Substitutions in an antibody Fv directed at ribosomal RNA large subunit methyltransferase H

The antibody covered a largely polar surface of the target, where the end of a helix ran through a short loop into a strand, with other loops close by. The target was ribosomal RNA large subunit methyltransferase H from Gammaproteobacteria. All structures here were computed, and each effect came from a model's assessment of the predicted interface, with nothing measured.

Target sequence: MNINLFYISNNKSNSDHENKLLSRLKSPIKVSLIRIPVKKKFKSKLEQIEHEAKLLRAKIDFSKPFFCFDRRGRKFSTNEFSQFLIKLNMEASLIIGGAFGLSESLKNESNEIISLSDMEFSHEVFRIMVLEQLYRASCVINNHPYQQIEE

Starting Fv: VH: QVQLVQSGGGVVQPRRSLRLSCAASGFTFSDYSMHWVRQAPGKGLEWVAVILAAGNTTYYADSVKGRFTVSRDNSKNTLYLQMNSLRAEDTSVYYCARNLFRGTGKVITNARLGTWGQGTLVTVSS VL: QPVLTQPPSASGSPGQRVTISCSGSSSDFERQRVNWYQQLPGTAPKLLIYSDLLRPSGVPDRFSGSKSGTSASLAISGLQSEDEAVYYCAASNLSVSFRVVFGGGTKLTVL

Here is the predicted structure of the unmutated complex.
């Protein structure tokens, strides 16, 4: 199963923890982490959100399912998220917004809006949370007992 | 259990008014956008209106715009449709419906109508 | 204004697989998400499939949806007599002013 994980950031580096998770996401779930940089300055939050959506639309494969993260979306536990991916069992894209979230129009174009928590997180921390949940889903497919990812 | 229970239908003369009610239970009403959908006898479904969770934003089908008003009272968990200047072509079963997912805030989202009321017949006849 | 086109009728025998098509008239259809509703005789519609392919809780997996380009499909495998109903596709249009568009409906007869 191939998952394309899109996120908005001008930072080219991944943390050591992100790289560790990515090194484990090869099979049965392969994750491609796709950074969308935004170098333009904006007068308003709305202008920034709509520009980010334009860039995302240019990269997303609309012939495949895609899903947006938003805290107000459908709530998923770890087990529910794992089973969702297992039942989907096809190439898909997952979209993480920038500092101000995703545009409503882009979320409306998605197959579903997903919430992992009601809490707010930085987008760097949230990427790690998403990667960890993908790794846990991979472990479920392999019938592997859950383990702490830290060494 | 998520439920929508409708009332307020009946027979009414052309150019008169009628108000439909839809009482919600089993969920946090104020978190969800609500829709009205109608079905003329022997015909298909026609979307009528939507009101967002906070009650401050509405959209209407062109066929009812200016004549119908959707509203909600979040303290009473009730959705309303005020129908003015009724015409024969407004004769339908009227359904209230809830979107499947909570609203994402102040903007409209795709309609995925997960829960429906039982329907209320409105007959416009002289 | 977008139009969703469905065949007016379909039929199949118990145990067979049937498909019901839904075609969009606008260039935006590829980016629109299609929902499917089942309406049993004398009852309110029921959401059967949302966002092209997803099933709400309680809908059996013999109901499935797909979408490619200008066409969406509802498939029913293991056809049962209680599947005799009218099936509607629907999509939301957000390009000018919000509205919901339903297809004309497909009456499924179980032979």
């Amino acid at each position: 199963m191939n998952i394309n994980l899109f996120y908005i950031s001008n930072n080219k580096s991944n943390s050591d923890h992100e790289n560790k998770l990515l090194s484990r996401l090869k099979s049965p779930i392969k994750v491609s982490l796709i950074r969308i940089p935004v170098k333009k300055k904006f007068k308003s939050k709305l202008e920034q959100i709509e520009h980010e959506a334009k860039l995302l639309r240019a990269k997303i494969d609309f012939s495949k399912p895609f899903f947006c993260f938003d805290r107000r979306g459908r709530k998923f536990s770890t087990n529910e998220f794992s089973q969702f991916l297992i039942k989907l069992n096809m190439e898909a894209s997952l979209i993480i917004g920038g500092a101000f979230g995703l545009s409503e129009s882009l979320k409306n174009e998605s197959n579903e809006i997903i919430s992992l928590s009601d809490m707010e997180f930085s987008h760097e921390v949230f990427r790690i949370m998403v990667l960890e949940q993908l790794y846990r889903a991979s472990c479920v497919i392999n019938n592997h007992p859950y383990q702490q990812i830290e060494e | 259990q998520v439920q929508l229970v409708q009332s307020g239908g009946g027979v009414v003369q052309p150019r008169r008014s009628l108000r439909l009610s839809c009482a919600a239970s089993g969920f946090t009403f104020s978190d969800y956008s609500m829709h009205w959908v109608r079905q003329a006898p022997g015909k298909g479904l026609e979307w009528v209106a939507v009101i967002l969770a906070a009650g401050n934003t509405t959209y209407y089908a062109d066929s009812v715009k200016g004549r119908f008003t959707v509203s909600r009272d979040n303290s009473k968990n009730t959705l309303y449709l005020q129908m003015n200047s009724l015409r024969a072509e407004d004769t339908s079963v009227y359904y209230c419906a809830r979107n499947l997912f909570r609203g994402t805030g102040k903007v409209i989202t795709n309609a995925r109508l997960g829960t429906w009321g039982q329907g209320t017949l409105v007959t416009v006849s002289s | 204004q977008p139009v969703l086109t469905q065949p007016p009728s379909a039929s199949g025998s118990p145990g067979q697989r049937v498909t019901i098509s839904c075609s969009g008239s606008s260039s935006d259809f590829e980016r629109q998400r299609v929902n499917w509703y089942q309406q049993l005789p004398g009852t309110a519609p029921k959401l059967l499939i949302y966002s092209d392919l997803l099933r709400p809780s309680g809908v059996p997996d013999r109901f499935s949806g797909s979408k490619s380009g200008t066409s969406a499909s509802l498939a029913i495998s293991g056809l049962q007599s209680e599947d005799e109903a009218v099936y509607y596709c629907a999509a939301s249009n957000l390009s000018v002013s919000f509205r919901v568009v339903f297809g004309g409906g497909t009456k499924l007869t179980v032979l």

Residues are numbered sequentially along each chain, without a standard antibody scheme. At the start, heavy CDR-H3 lay across target Glu104, Asn108 and Ser110 and reached toward Arg74 and Lys75. Light CDR-L1, CDR-L2 and framework Tyr50 met the target stretch from Glu109 to Glu112. Each variant was made from the running best and compared with it.

The first variant, heavy T104E with light N93D, was predicted to boost binding. In CDR-H3, Thr104 had only grazed target Arg72, Glu104, Lys107 and Ile113. The longer, acidic glutamate lay against Arg72 and formed a salt bridge with it, though it also approached target Asp70 and Glu104. Light position 93 in CDR-L3 had no lasting contact in either form. The salt bridge was a plausible cause, but the substitutions were not tested apart, and both entered the running best.

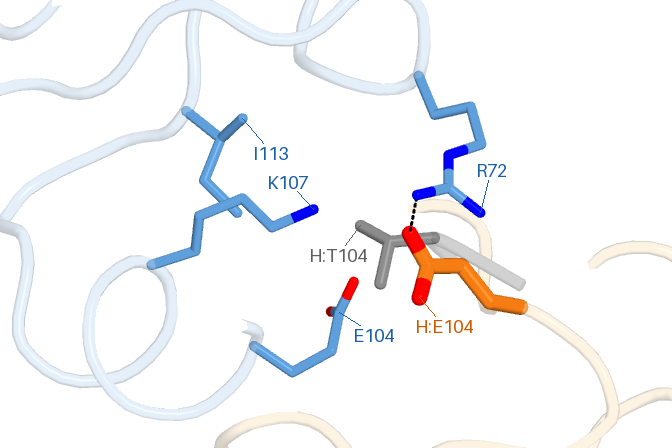
Heavy T104E near target Arg72, Glu104, Lys107 and Ile113, with the old side chain gray, the new one orange and target residues blue. The close-ups each come from a single predicted structure, whose polar contacts are dashed; a bond that most other predictions lack is treated as absent in the text.

Heavy R112G together with light L94F was predicted to diminish binding greatly. Arg112 in CDR-H3 had hydrogen-bonded to the backbone of target Ser110, and glycine kept no stable contact. In CDR-L3, Phe94 rested against target Asn108, which leucine had merely brushed, while light Leu54 lost contact with target Glu112. The aromatic contact may have been poor compensation for the missing hydrogen bond. Neither substitution was kept.

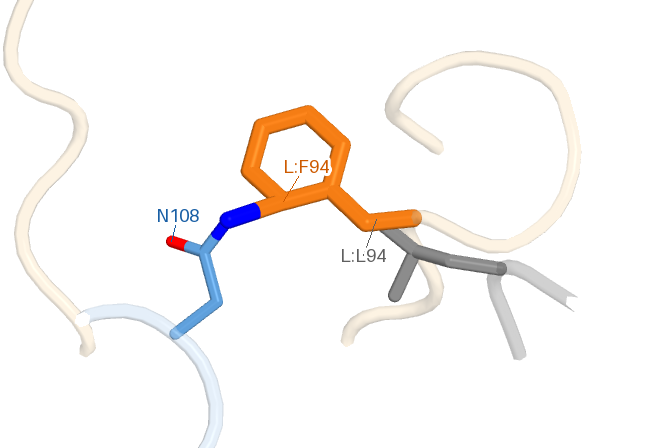
Light L94F beside target Asn108.

Light S51N, in CDR-L2, was predicted to be very harmful and was discarded. Serine and asparagine both sat against target Asn111 and made hydrogen bonds involving the backbone, so the contacts did not explain the result. A site this close to the target backbone may have had little room for a larger side chain.

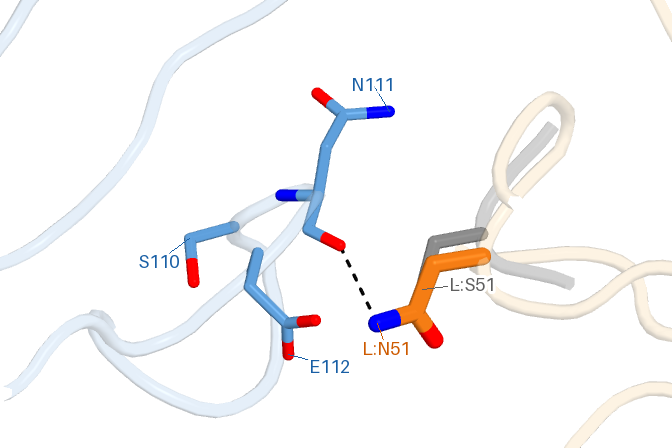
Light S51N with target Ser110, Asn111 and Glu112.

Combining light R31Y and Y50N sharply diminished predicted binding. Arg31 in CDR-L1 had lain against target Phe62 and Glu109. Tyr50 had hydrogen-bonded to target Arg74 and Glu112 while leaning on the latter, a reach that the short asparagine would probably lack. The variant could not be placed reliably on the target, so its new contacts were unknown, and it was dropped.

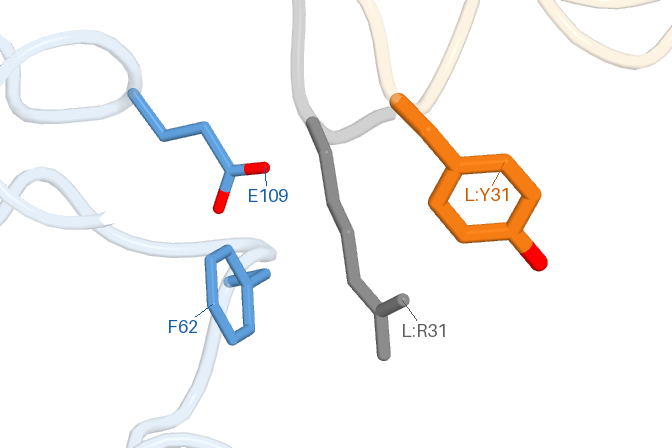
Light R31Y with target Phe62 and Glu109.

Light Y50W with light D52P was likewise predicted to be very harmful. Tryptophan kept an aromatic ring but lacked the tyrosine hydroxyl. Proline removed the CDR-L2 aspartate that had hydrogen-bonded to target Asn111, and would also constrain the loop. Again the binding geometry was too uncertain to interpret, and the running best stood.

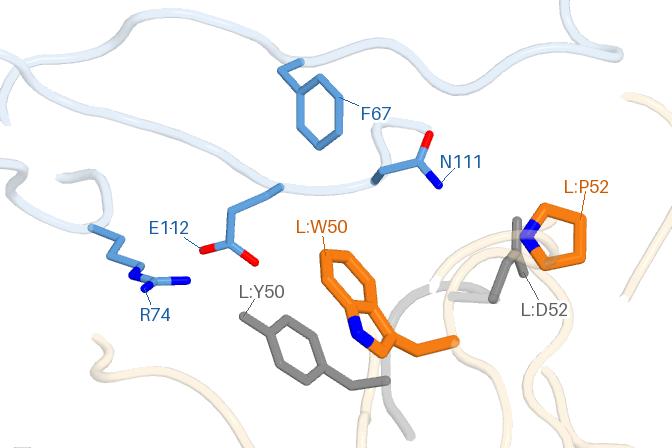
Light Y50W and D52P with target Phe67, Arg74, Asn111 and Glu112.

The pair light L54I and L94N was predicted to be helpful. In CDR-L2, Leu54 had touched target Phe84 and Glu112, whereas the differently branched isoleucine settled against Asn111 and Glu112. Asn94 gave up leucine's faint contact with target Asn108. Elsewhere, heavy Phe101 gained contact with target Ile113, heavy Val107 met Ser105, and the backbone of heavy Glu104 bonded to target Glu104, although light Arg33 no longer lay against Asn111. These shifts suggested a better overall seating, which could not be credited to either substitution alone. Both were carried forward.

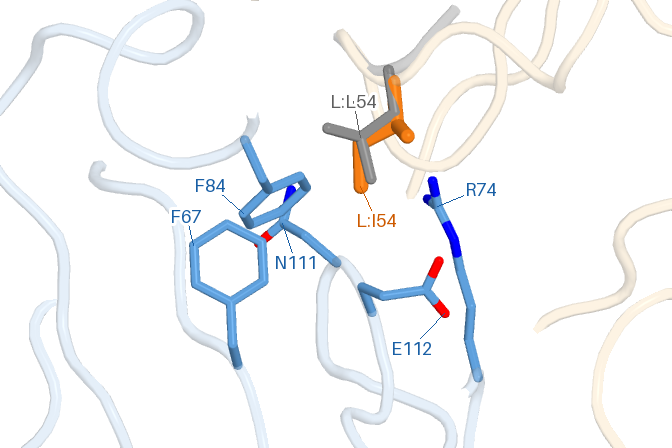
Light L54I among target Phe67, Arg74, Phe84, Asn111 and Glu112.

Heavy G105R was predicted to diminish binding. This CDR-H3 glycine had scarcely reached target Glu104. With arginine, the backbone at positions 105 and 106 hydrogen-bonded to that residue, while heavy Glu104 lost its bond there and gained one to target Asn108. The new positive charge found no salt bridge. The contacts gave no clear cause, though the loop may have depended on the flexibility of glycine, which was retained.

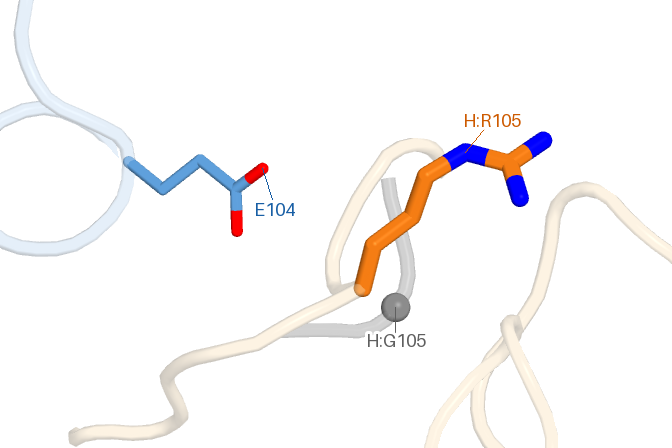
Heavy G105R beside target Glu104.

A variant carrying heavy F101M and light E30S was predicted to be harmful and was set aside. In CDR-H3, methionine contacted target Glu112 and Ile113 just as phenylalanine had, though a flexible chain may have filled the site less well than a rigid ring. In CDR-L1, Glu30 had skimmed target Phe62 and Ser63, and serine skimmed only Phe62. Light Arg31 also came near the like charge of target Arg57, so either substitution could have been responsible.

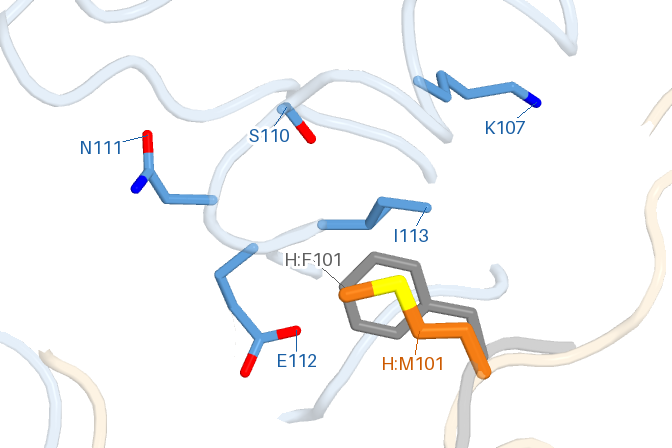
Heavy F101M with target Lys107, Ser110, Asn111, Glu112 and Ile113.

Predicted binding fell steeply with light R33S and I54R. Arg33 in CDR-L1 had hydrogen-bonded to target Asn111 and the backbone of Glu109, probably beyond the reach of serine. At position 54, a long charged side chain replaced the compact one lying against target Asn111 and Glu112. No dependable arrangement of the complex emerged, leaving both explanations tentative, and the pair was rejected.

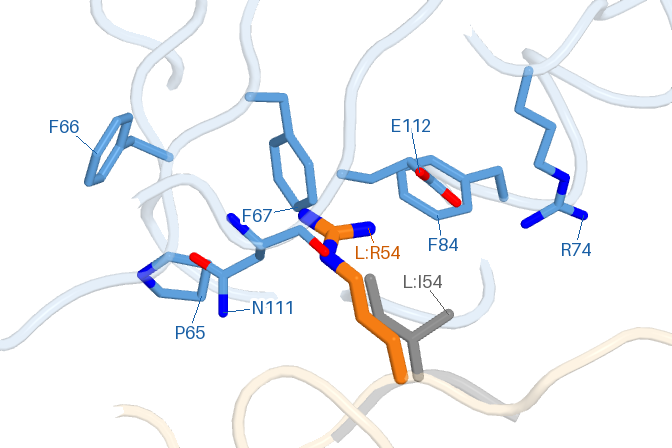
Light I54R, laid onto the earlier design's pose, with target Pro65, Phe66, Phe67, Arg74, Phe84, Asn111 and Glu112.

Heavy G103L, in CDR-H3, was predicted to boost binding. Glycine had made only slight contact with target Glu104, but leucine nestled against Glu104, Lys107 and Ile113. Glutamate and lysine have nonpolar stems, and together with isoleucine these probably offered a hydrophobic patch that glycine had left uncovered. The backbones of heavy Lys106 and Val107 also gained hydrogen bonds to target Glu104, and light Ile54 exchanged contact with Glu112 for Phe67. This variant became the running best.

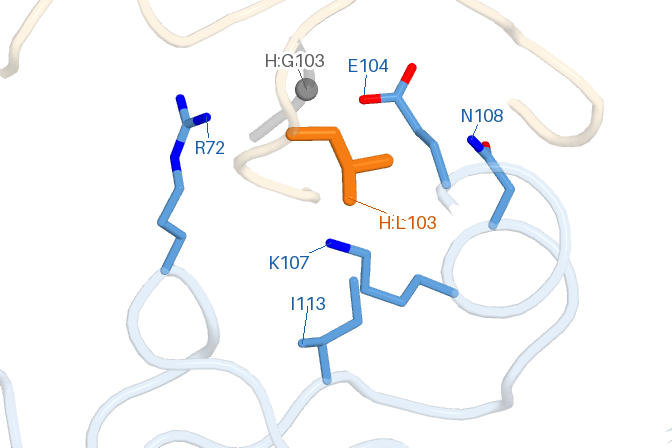
Heavy G103L with target Arg72, Glu104, Lys107, Asn108 and Ile113.

Heavy T109H plus light D52N was predicted to diminish binding severely. In CDR-H3, Thr109 had lightly touched target Ser105, Asn108 and Glu109. Histidine pressed against Ser105 and made a backbone hydrogen bond to Asn108, while light position 52 remained at the fringe of target Asn111. However, heavy Asp31 lost its salt bridge to target Arg72, heavy Arg102 left the same residue, and heavy Leu103 left target Glu104. Those losses may have outweighed the local gain, and neither substitution was adopted.

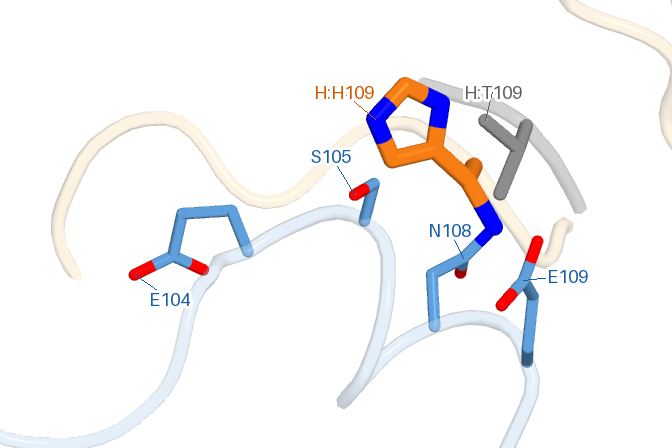
Heavy T109H with target Glu104, Ser105, Asn108 and Glu109.

On its own, light Y50H was predicted to be harmful. Histidine preserved a hydrogen bond to target Glu112 but lost the bond to Arg74 and the close fit against Glu112. Heavy Val107 also slipped away from target Glu104 and Ser105. The longer tyrosine, which stayed, seemed better able to span the two charged residues, consistent with the paired variants containing asparagine or tryptophan.

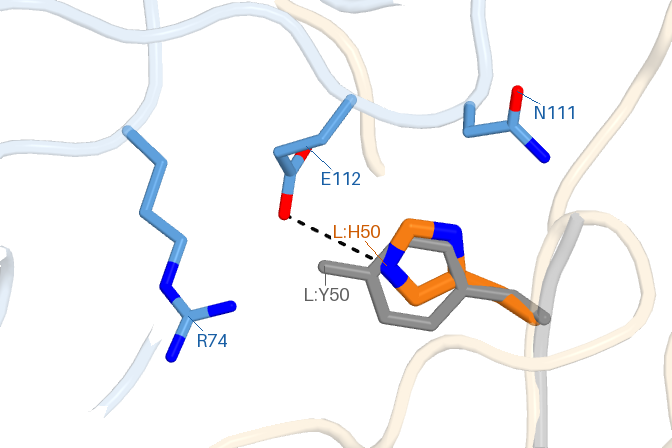
Light Y50H with target Arg74, Asn111 and Glu112.

A large drop in predicted binding followed heavy R102H. The CDR-H3 arginine had lain against target Arg72 despite the positive charges of that residue and Lys75. Histidine kept the contact and added a hydrogen bond to the Arg72 backbone, but neighbouring heavy Leu103 lost its hold on target Glu104, Lys107 and Ile113. Easing an apparent repulsion had probably cost more by displacing the leucine, and arginine was kept.

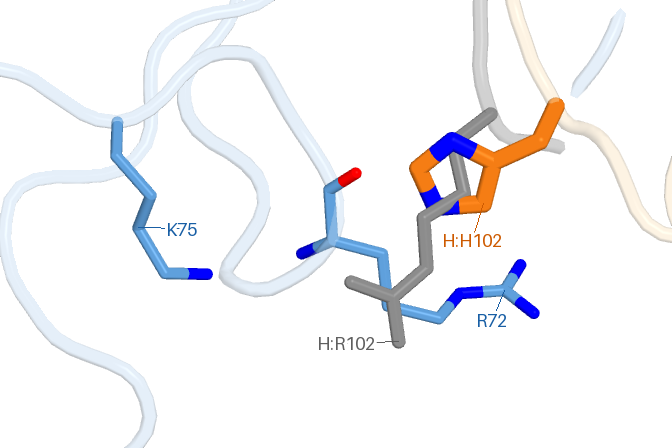
Heavy R102H with target Arg72 and Lys75.

Heavy V107E, also in CDR-H3, was predicted to be harmless, with no clear gain. Like valine, glutamate lay against target Glu104 and Ser105 and bonded to Glu104 through its backbone. It added a hydrogen bond to the Ser105 backbone but brought negative charge near target Glu50 and Glu104. These effects may have cancelled, and the running best retained valine.

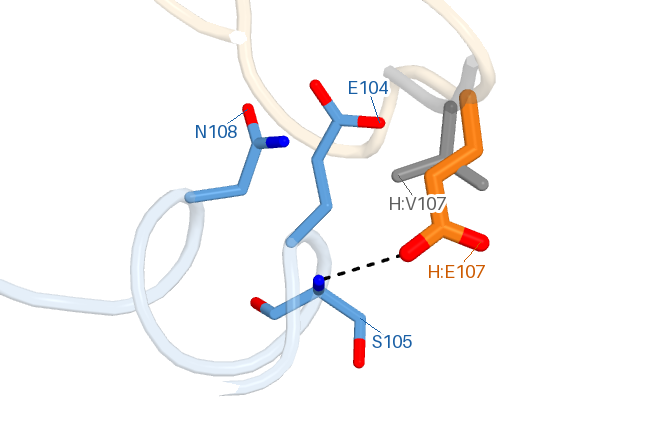
Heavy V107E with target Glu104, Ser105 and Asn108.

Heavy K106P was predicted to diminish binding and was not kept. The backbone of this CDR-H3 lysine had hydrogen-bonded to target Glu104, whereas proline, which has no amide hydrogen to donate, made no persistent contact. Heavy Leu103 lost target Lys107 and Ile113, and the salt bridge to target Arg72 passed from heavy Asp31 to heavy Glu104. The rigid residue had probably reshaped the loop.

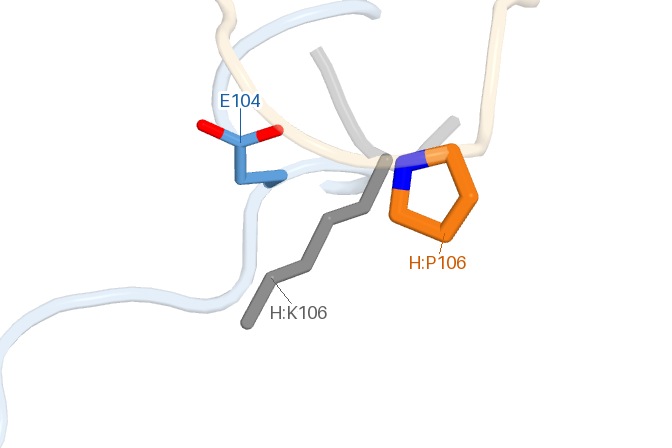
Heavy K106P beside target Glu104.

The best design overall carried heavy G103L and T104E with light L54I, N93D and L94N. It was predicted to bind far better than the starting Fv, and its interface was modelled with confidence.

Final Fv: VH: QVQLVQSGGGVVQPRRSLRLSCAASGFTFSDYSMHWVRQAPGKGLEWVAVILAAGNTTYYADSVKGRFTVSRDNSKNTLYLQMNSLRAEDTSVYYCARNLFRLEGKVITNARLGTWGQGTLVTVSS VL: QPVLTQPPSASGSPGQRVTISCSGSSSDFERQRVNWYQQLPGTAPKLLIYSDLIRPSGVPDRFSGSKSGTSASLAISGLQSEDEAVYYCAASDNSVSFRVVFGGGTKLTVL

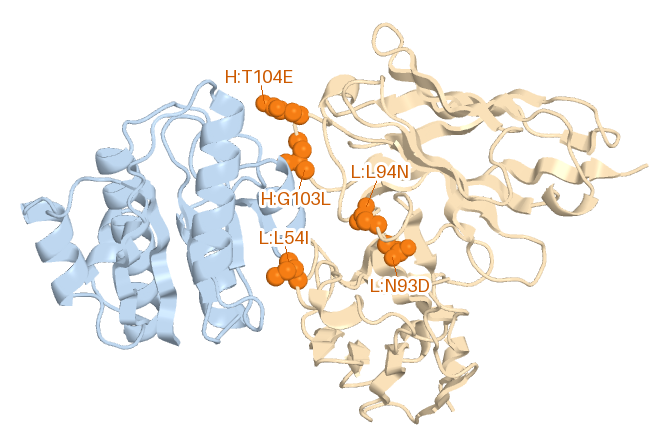
The final complex, with the target pale blue, the binder pale orange and the side chains that differ from the start as orange spheres.

For this target, the predictions favored a CDR-H3 with hydrophobic side chains at heavy 101 and 103, covering target Ile113 and its charged neighbours, and a backbone from heavy 104 to 107 able to hydrogen-bond to target Glu104. Heavy Arg102 lay against target Arg72, while heavy Asn110 and Arg112 bonded to the target backbone around Asn108 and Ser110. An acidic partner for Arg72 also appeared useful, although heavy Asp31 rather than Glu104 filled that role in the final model.

In the light chain, the predictions favored tyrosine at 50 to span target Arg74 and Glu112, and a small serine at 51 against Asn111. The best design also had Arg33 reaching target Glu109 and Asn111, a hydrophobic residue at 54 against Phe67 and Phe84, and Asp61 paired with Lys87. Heavy 107 tolerated either valine or glutamate. The predictions argued against arginine at heavy 105, proline at heavy 106, and any substitution that won a local contact while pulling heavy Leu103 off the target.